Designing a minibinder against a Clostridium botulinum transglycosylase

Target, the transglycosylase or possibly one domain of it: MENYNIVICDRCKKEINIGEDSLKEKKINNDVVKYFECDRCGKKYIYIVEDEFTMLKQNKICKLQKKVERELQGLNEKKVIKYNKDIRKIMKDVTEYQRRIKRKYENF

Starting binder, 72 residues: QSIIEEIKSLYDKAKKESGGKPATLFVSTDKEEFDKYAKGYRILFFDKIKKVYYYRLKKKDRVLYVAIFIHQ

Folding the sequences together gives this model.
């Protein structure tokens, strides 16, 4: 198992090693709350809420990433950078939205 | 070799080593924007990313920050 994420639980201070088996999700209405838990104290950490708005933006980012790959193969540096800027704009909007939507589910 | 050719080489190598899994390229000239967006991308697609490679490429007076995300 590759370990990409080690975080510190802010409640019990244990070092959490986030792997494939620690990722969980719960469907609430039409939304999917994706989270992990501290294996020591059980605190839940939401990393994303996938609702209609978020999934549409994720899809748009994926389409732009295909354009980035295409332009990279054609060695078009200017367009690689341009499409990456377009992605950053979308990511800024989604990141701000995620802060708000996570509060909706903070006690799920 | 131009900087874009070097990026393509790194991207193709990472994709081949992953067994042809989908990959995503993120490139920026600005370190702060790079760190912010690479982190944001990693969070937004957290359960879909297997591995990330980071590079700082310098040619003459230009610096480019590169992240290559390997997907599940």
């Amino acid at each position: 198992m590759e370990n990409y994420n080690i975080v510190i639980c802010d409640r019990c201070k244990k070092e959490i090693n986030i792997g494939e088996d620690s990722l969980k999700e719960k469907k609430i209405n039409n939304d999917v709350v994706k989270y992990f838990e501290c294996d020591r104290c059980g605190k839940k950490y939401i990393y994303i809420v996938e609702d209609e708005f978020t999934m549409l933006k994720q899809n748009k980012i994926c389409k732009l990433q295909k354009k980035v790959e295409r332009e990279l193969q054609g060695l078009n540096e200017k367009k690689v950078i341009k499409y990456n800027k377009d992605i950053r704009k979308i990511m800024k909007d989604v990141t701000e939205y995620q802060r708000r939507i996570k509060r909706k589910y903070e006690n799920f | 070799q131009s900087i874009i050719e070097e990026i393509k080489s790194l991207y193709d190598k990472a994709k081949k080593e992953s067994g042809g899994k989908p990959a995503t390229l993120f490139v920026s000239t600005d370190k702060e924007e790079f760190d912010k967006y690479a982190k944001g991308y990693r969070i937004l697609f957290f359960d879909k990313i297997k591995k990330v490679y980071y590079y700082r490429l310098k040619k003459k007076d230009r610096v480019l920050y590169v992240a290559i995300f390997i997907h599940q």

The binder's first helix lies against target Glu69, Leu72 and Leu75, and its first strand runs past target Gln65, Val68 and Asn84. Its second helix and the following loop reach from target Arg88 and Met91 across Gln58 to Tyr47 and Lys34. Every structure and binding outcome here comes from computation, not measurement. Each candidate changes the running best, initially the starting binder, and is compared with it.

1. Q: Would Y11W, T24S, F46L and Y54R hurt the binder's grip on the target? A: No, they are predicted to improve it, and this candidate becomes the running best. On the binder's second strand, Arg54 adds a salt bridge to target Glu2 and a hydrogen bond to target Tyr4. Binder Trp11 still covers target Glu69 and Leu72 but loses tyrosine's hydrogen bond, while Ser24 stays against target Gln65. The smaller loop residue Leu46 keeps target Leu23 and Tyr47, releasing Asn5 and Ile18. No single change can be credited.

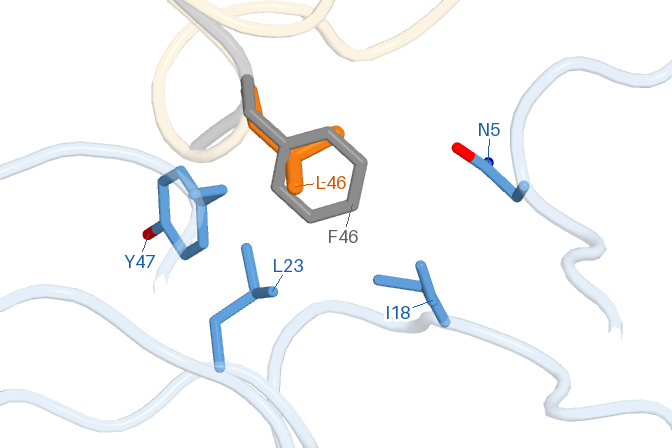
F46L near target Asn5, Ile18, Leu23 and Tyr47, with the old side chain gray, the new one orange and target residues blue. Each close-up shows one of several predicted models, with close polar atoms joined by dashes; only those that persist from model to model count as bonds in the text.

2. Q: Do K8S, G40V and F45Y damage the interface? A: No, predicted binding holds, and the running best stays. In the binder's first helix, the short Ser8 keeps target Leu72 but not Gln73 or Leu75. In its second helix, Val40 settles against target Met91, while Tyr45 retains only target Gln58. Gains and losses may cancel.

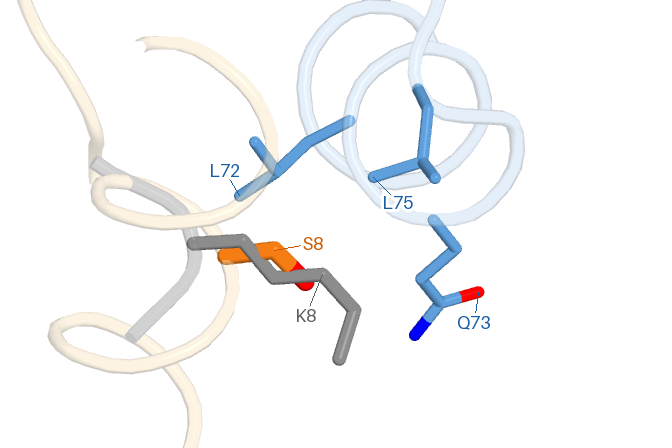
K8S beside target Leu72, Gln73 and Leu75.

3. Q: Do F26I, D35E and L44F disrupt association with the target? A: No, they are predicted to promote it, giving a new running best. Binder Leu44 touched target Ile48 and Gln58; the larger phenylalanine also reaches Thr54, Ile61, Met91 and Val94, a largely hydrophobic patch suited to a ring. Binder Ile26 withdraws from target Asn84 and Arg88, and binder Tyr37 gains hydrogen bonds to Asn84. Binder Glu35 makes no lasting contact. Either rearrangement could contribute.

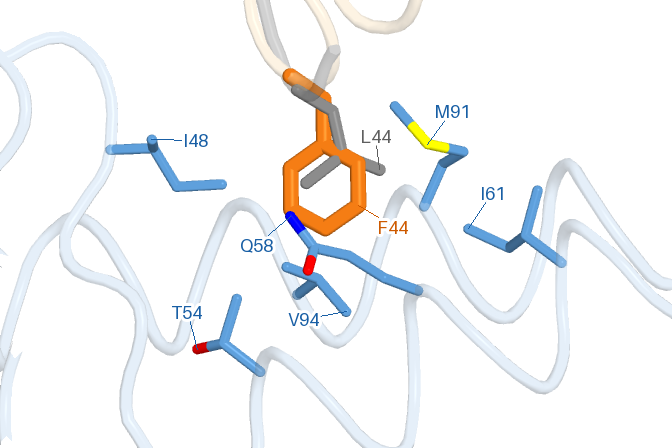
L44F among target Ile48, Thr54, Gln58, Ile61, Met91 and Val94.

4. Q: Is the candidate with K51D, V52I and K59A affinity-enhancing, affinity-reducing or neutral? A: Neutral in the prediction, so it is set aside. All lie on the binder's second strand. Positions 51 and 59 stay clear of the target before and after, which may explain their tolerance, and Ile52 merely grazes target Tyr4, where valine rested.

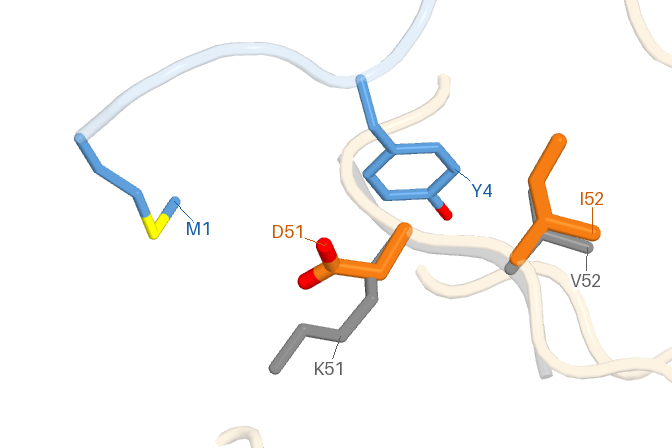
K51D and V52I near target Met1 and Tyr4.

5. Q: How do E33D, Y37S and R54E affect affinity? A: No effect is discernible in the prediction, and none is kept. Binder Asp33 preserves the salt bridge to target Arg88. Binder Ser37 gives up tyrosine's hydrogen bonds to target Asn84 and its contact with Ile87, apparently at little cost. Binder Arg54 has no persistent contact in the running best's model, which may be why reversing its charge is tolerated.

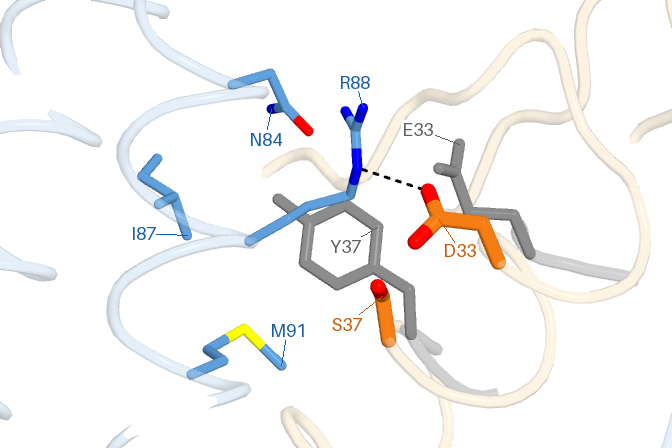
Y37S and E33D facing target Asn84, Ile87, Arg88 and Met91.

6. Q: Would I4P, K8Y, E33K and F45M hurt how the binder sticks? A: Yes, they are predicted to hurt, and are dropped. Binder Pro4 loses target Leu72, and proline can disturb a helix. Binder Tyr8 loses target Leu75, Lys33 forfeits the salt bridge to target Arg88, and Met45 leaves target Gln58 and Ile61. With losses on both binder helices, the cause remains open.

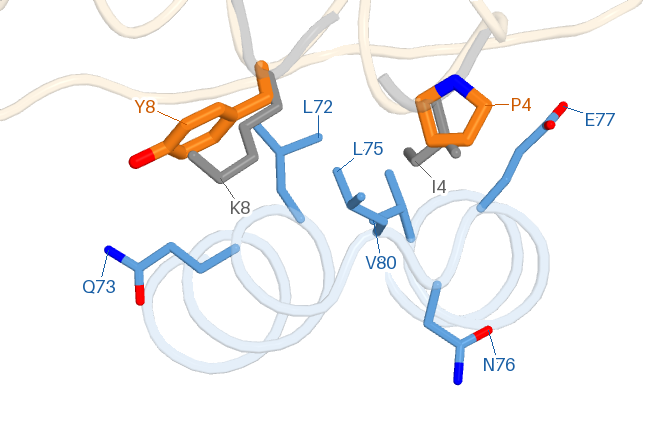
I4P and K8Y near target Leu72, Gln73, Leu75 and Glu77.

7. Q: Would E5I, I7T and L25M weaken the binder's grip? A: No, predicted binding holds steady, leaving the running best in place. On the first helix, binder Ile5 and Thr7 retain target Leu75 and Leu72, respectively. On the first strand, binder Met25 trades target Val68 for Leu72 and preserves the backbone hydrogen bonds with Gln65 and Asn84. A flexible hydrophobic chain seems to fit here.

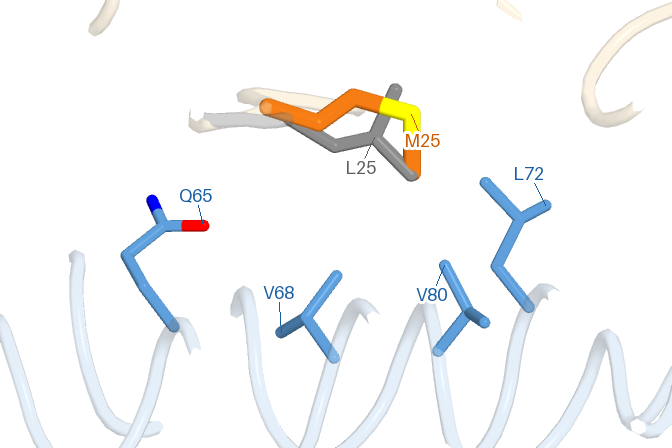
L25M beside target Gln65, Val68, Leu72 and Val80.

8. Q: Do V27N, L46M and D47M damage the interface? A: Yes, predicted binding suffers, and the candidate is discarded. Binder Asn27 keeps its backbone bonds with target Asn84 and Arg88, and Met46 keeps target Leu23 and Tyr47. Uncharged Met47, however, cannot replace aspartate's salt bridge to target Lys34, and neighbouring binder Lys48 loses its bridge to target Glu50. Lost charge pairing in this loop is a plausible cause, though not an isolated one.

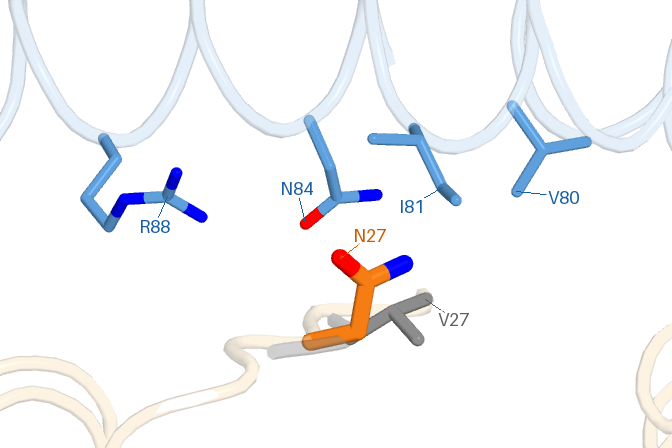
V27N near target Val80, Ile81, Asn84 and Arg88.

9. Q: Do I4V, E33K and G40A disrupt association? A: No, it is predicted to be unaffected, and the running best stands. Binder Val4 keeps target Leu75 and Glu77 but falls short of Leu72, while Ala40 only brushes target Met91 and Thr95. Binder Lys33 again loses target Arg88. That suggests neither this salt bridge nor position 4's contact with Leu72 explains candidate 6 alone.

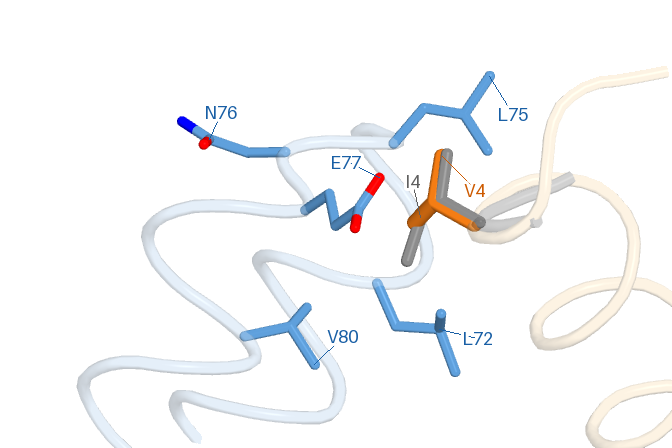
I4V beside target Leu72, Leu75 and Glu77.

10. Q: Do I4L, K15N, R42S and R54Q enhance affinity, reduce it or leave it alone? A: They are computed to be neutral, and are not retained. Binder Leu4 keeps isoleucine's partners and adds target Asn76. In the second helix, binder Ser42 loses arginine's hold on target Tyr4 and Asn5, seemingly at little cost. Binder Asn15 and Gln54 are out of contact, replacing residues that offered little or none.

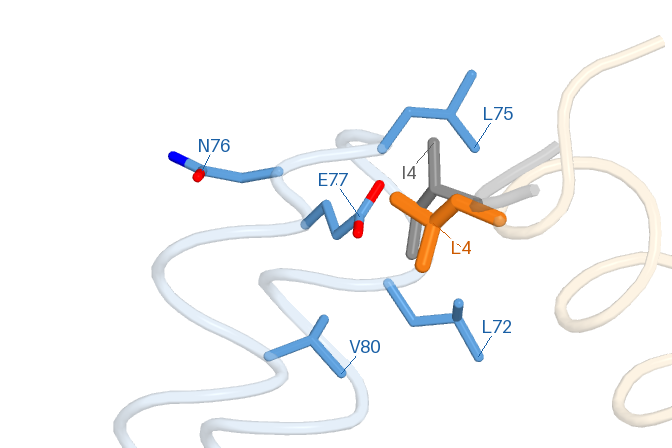
I4L among target Leu72, Leu75, Asn76 and Glu77.

11. Q: What do I4L, D12E and F44L do to affinity? A: Nothing discernible is predicted, so the running best remains. Binder Leu4 again adds target Asn76, and Glu12 loses a faint contact with target Gln73. Binder Leu44 retreats to target Ile48 and Gln58, regaining a backbone hydrogen bond with the latter. Since this reversal is tolerated, phenylalanine alone may not account for candidate 3.

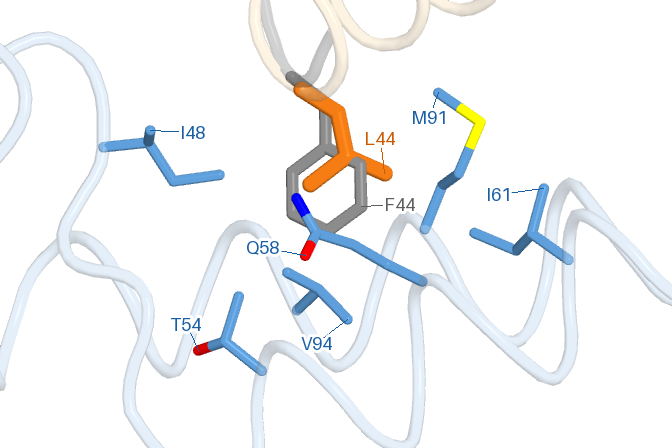
F44L near target Ile48, Gln58, Ile61, Met91 and Val94.

12. Q: Would E5K, L25Y, D47L and K51Q hurt how the binder sticks? A: Yes, they are predicted to hurt badly, and are rejected. Binder Tyr25 reaches target Val68, Leu72 and Val80 but loses the backbone bonds with Gln65 and Asn84, suggesting that its bulk displaces the strand. Binder Leu47 loses the bridge to target Lys34, and the bridge from binder Lys48 to target Glu50 goes too, as in candidate 8. Binder Lys5 keeps target Leu75, and Gln51 picks up target Met1.

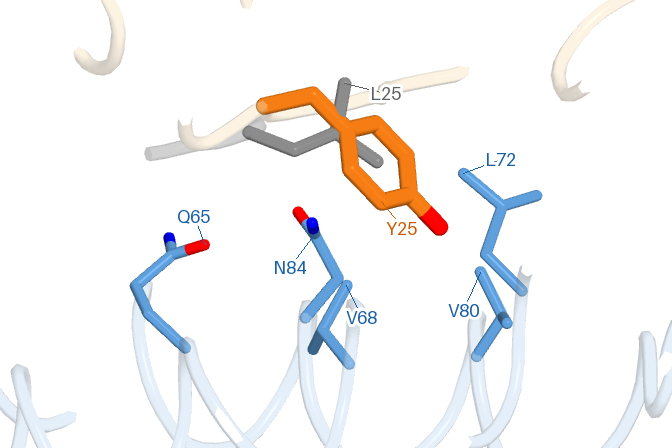
L25Y among target Gln65, Val68, Leu72, Val80 and Asn84.

13. Q: Would I26T, F44G and V52F loosen the binder's grip? A: Yes, weaker binding is expected, and none carries forward. Binder Gly44 has no side chain to fill the hydrophobic patch and hardly meets target Ile48 and Gln58; glycine may also destabilize the helix. Binder Thr26 gains a hydrogen bond to target Asn84 as binder Leu25 and Tyr37 lose theirs, and Phe52 leaves target Tyr4. The emptied patch is a likely contributor.

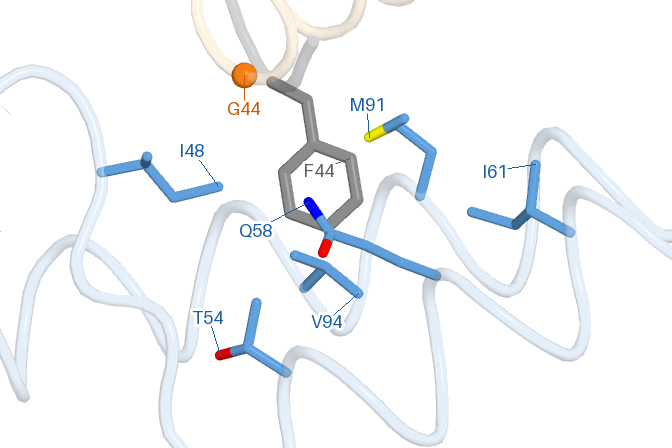
F44G facing target Ile48, Gln58, Ile61, Met91 and Val94.

14. Q: Do E5L, R42K and K51W damage the interface? A: No, binding is predicted to hold, and the running best continues. Binder Leu5 stays on target Leu75. Binder Lys42, long and positive like arginine, still lies against target Tyr4, now bonding to its backbone. Binder Trp51 gains target Met1 and Asn3, but this extra contact at the chain's end brings no evident benefit.

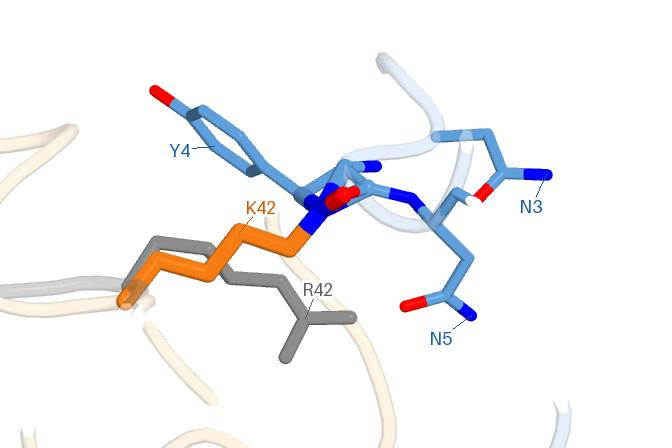
R42K beside target Asn3, Tyr4 and Asn5.

15. Q: Do F44W, R54Y and V63T disrupt association? A: No, modelled association is about the same, so they are left out. Binder Trp44 covers phenylalanine's patch except for target Thr54, suggesting room for a larger ring but no reward. Binder strand positions 54 and 63 have no lasting contact before or after.

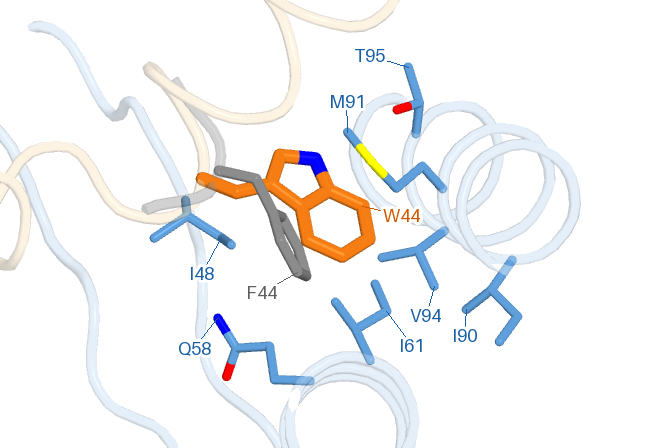
F44W among target Ile48, Gln58, Ile61, Met91 and Val94.

16. Q: Is the candidate with L25Y, F44V and L64F affinity-enhancing, affinity-reducing or neutral? A: Strongly affinity-reducing in the prediction, so it is discarded. Binder Tyr25 hydrogen-bonds to target Asn84 but again loses its backbone bonds, and binder Val27 loses its own to Asn84. Binder Val44 keeps much of the patch, missing target Thr54 and Ile61, while Phe64 loses a slight touch on target Ile81. L25Y is common to both large drops, making it the leading suspect, though it never appears alone.

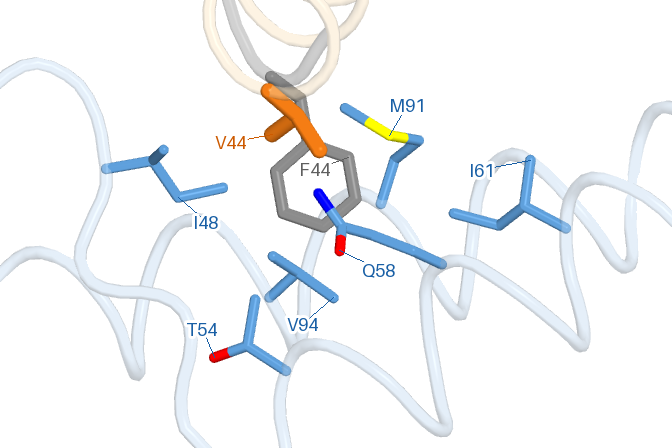
F44V near target Ile48, Thr54, Gln58, Ile61, Met91 and Val94.

17. Q: How do K13R, R42Y and Y53K affect affinity? A: Predicted affinity increases, and this becomes the running best. Binder Tyr42, like arginine, rests on target Tyr4 and hydrogen-bonds to Asn5, while binder Arg13 and Lys53 stay off the target. Elsewhere, binder Lys39 gains target Tyr4 and a salt bridge to Glu2. Binder Lys15 bridges to target Glu69, but does so in neutral and weaker candidates too. The changed residues' own contacts do not explain the gain.

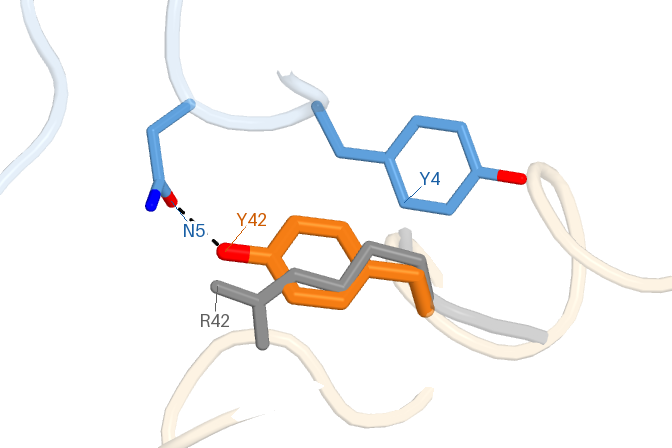
R42Y beside target Tyr4 and Asn5.

The overall best is candidate 17, which combines the changes of candidates 1, 3 and 17. It has a confidently modelled interface and is predicted to bind far better than the start.

Final binder: QSIIEEIKSLWDRAKKESGGKPASLIVSTDKEEFEKYAKGYYIFFLDKIKKVKRYRLKKKDRVLYVAIFIHQ

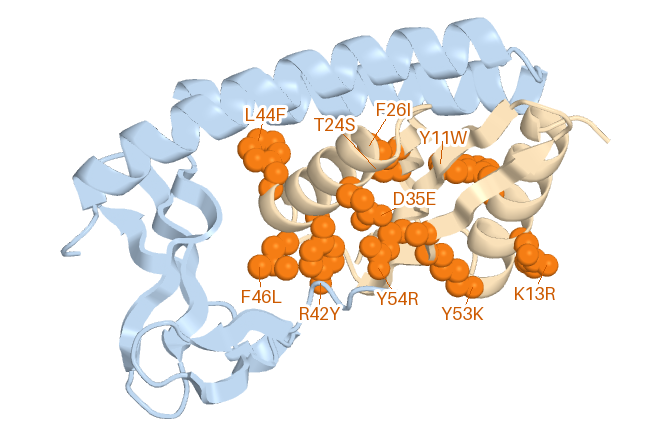
The final complex, with the target pale blue, the binder pale orange and side chains that differ from the start as orange spheres.

Because the changes come in groups, what this target wants is an inference. The predictions favor a sizeable hydrophobic side chain at binder position 44, facing target Ile48, Ile61, Met91 and Val94: phenylalanine, with leucine or tryptophan tolerated. An aromatic residue suits position 45, beside target Gln58. At binder position 25 they favor leucine or methionine, preserving the backbone bonds with target Gln65 and Asn84. In the loop, they favor aspartate at 47, paired with target Lys34.

The binder's first helix covers target Leu72 and Leu75, with isoleucine, leucine or valine acceptable at position 4. Binder Lys39, Tyr42 and Arg54 engage the target's N-terminal residues in the final model, although positions 42 and 54 tolerate varied side chains.

The predictions argue most strongly against tyrosine at binder position 25. They also caution against glycine at 44 and hydrophobic replacements for Asp47 and, less certainly, proline at 4, valine at 44 and methionine at 45.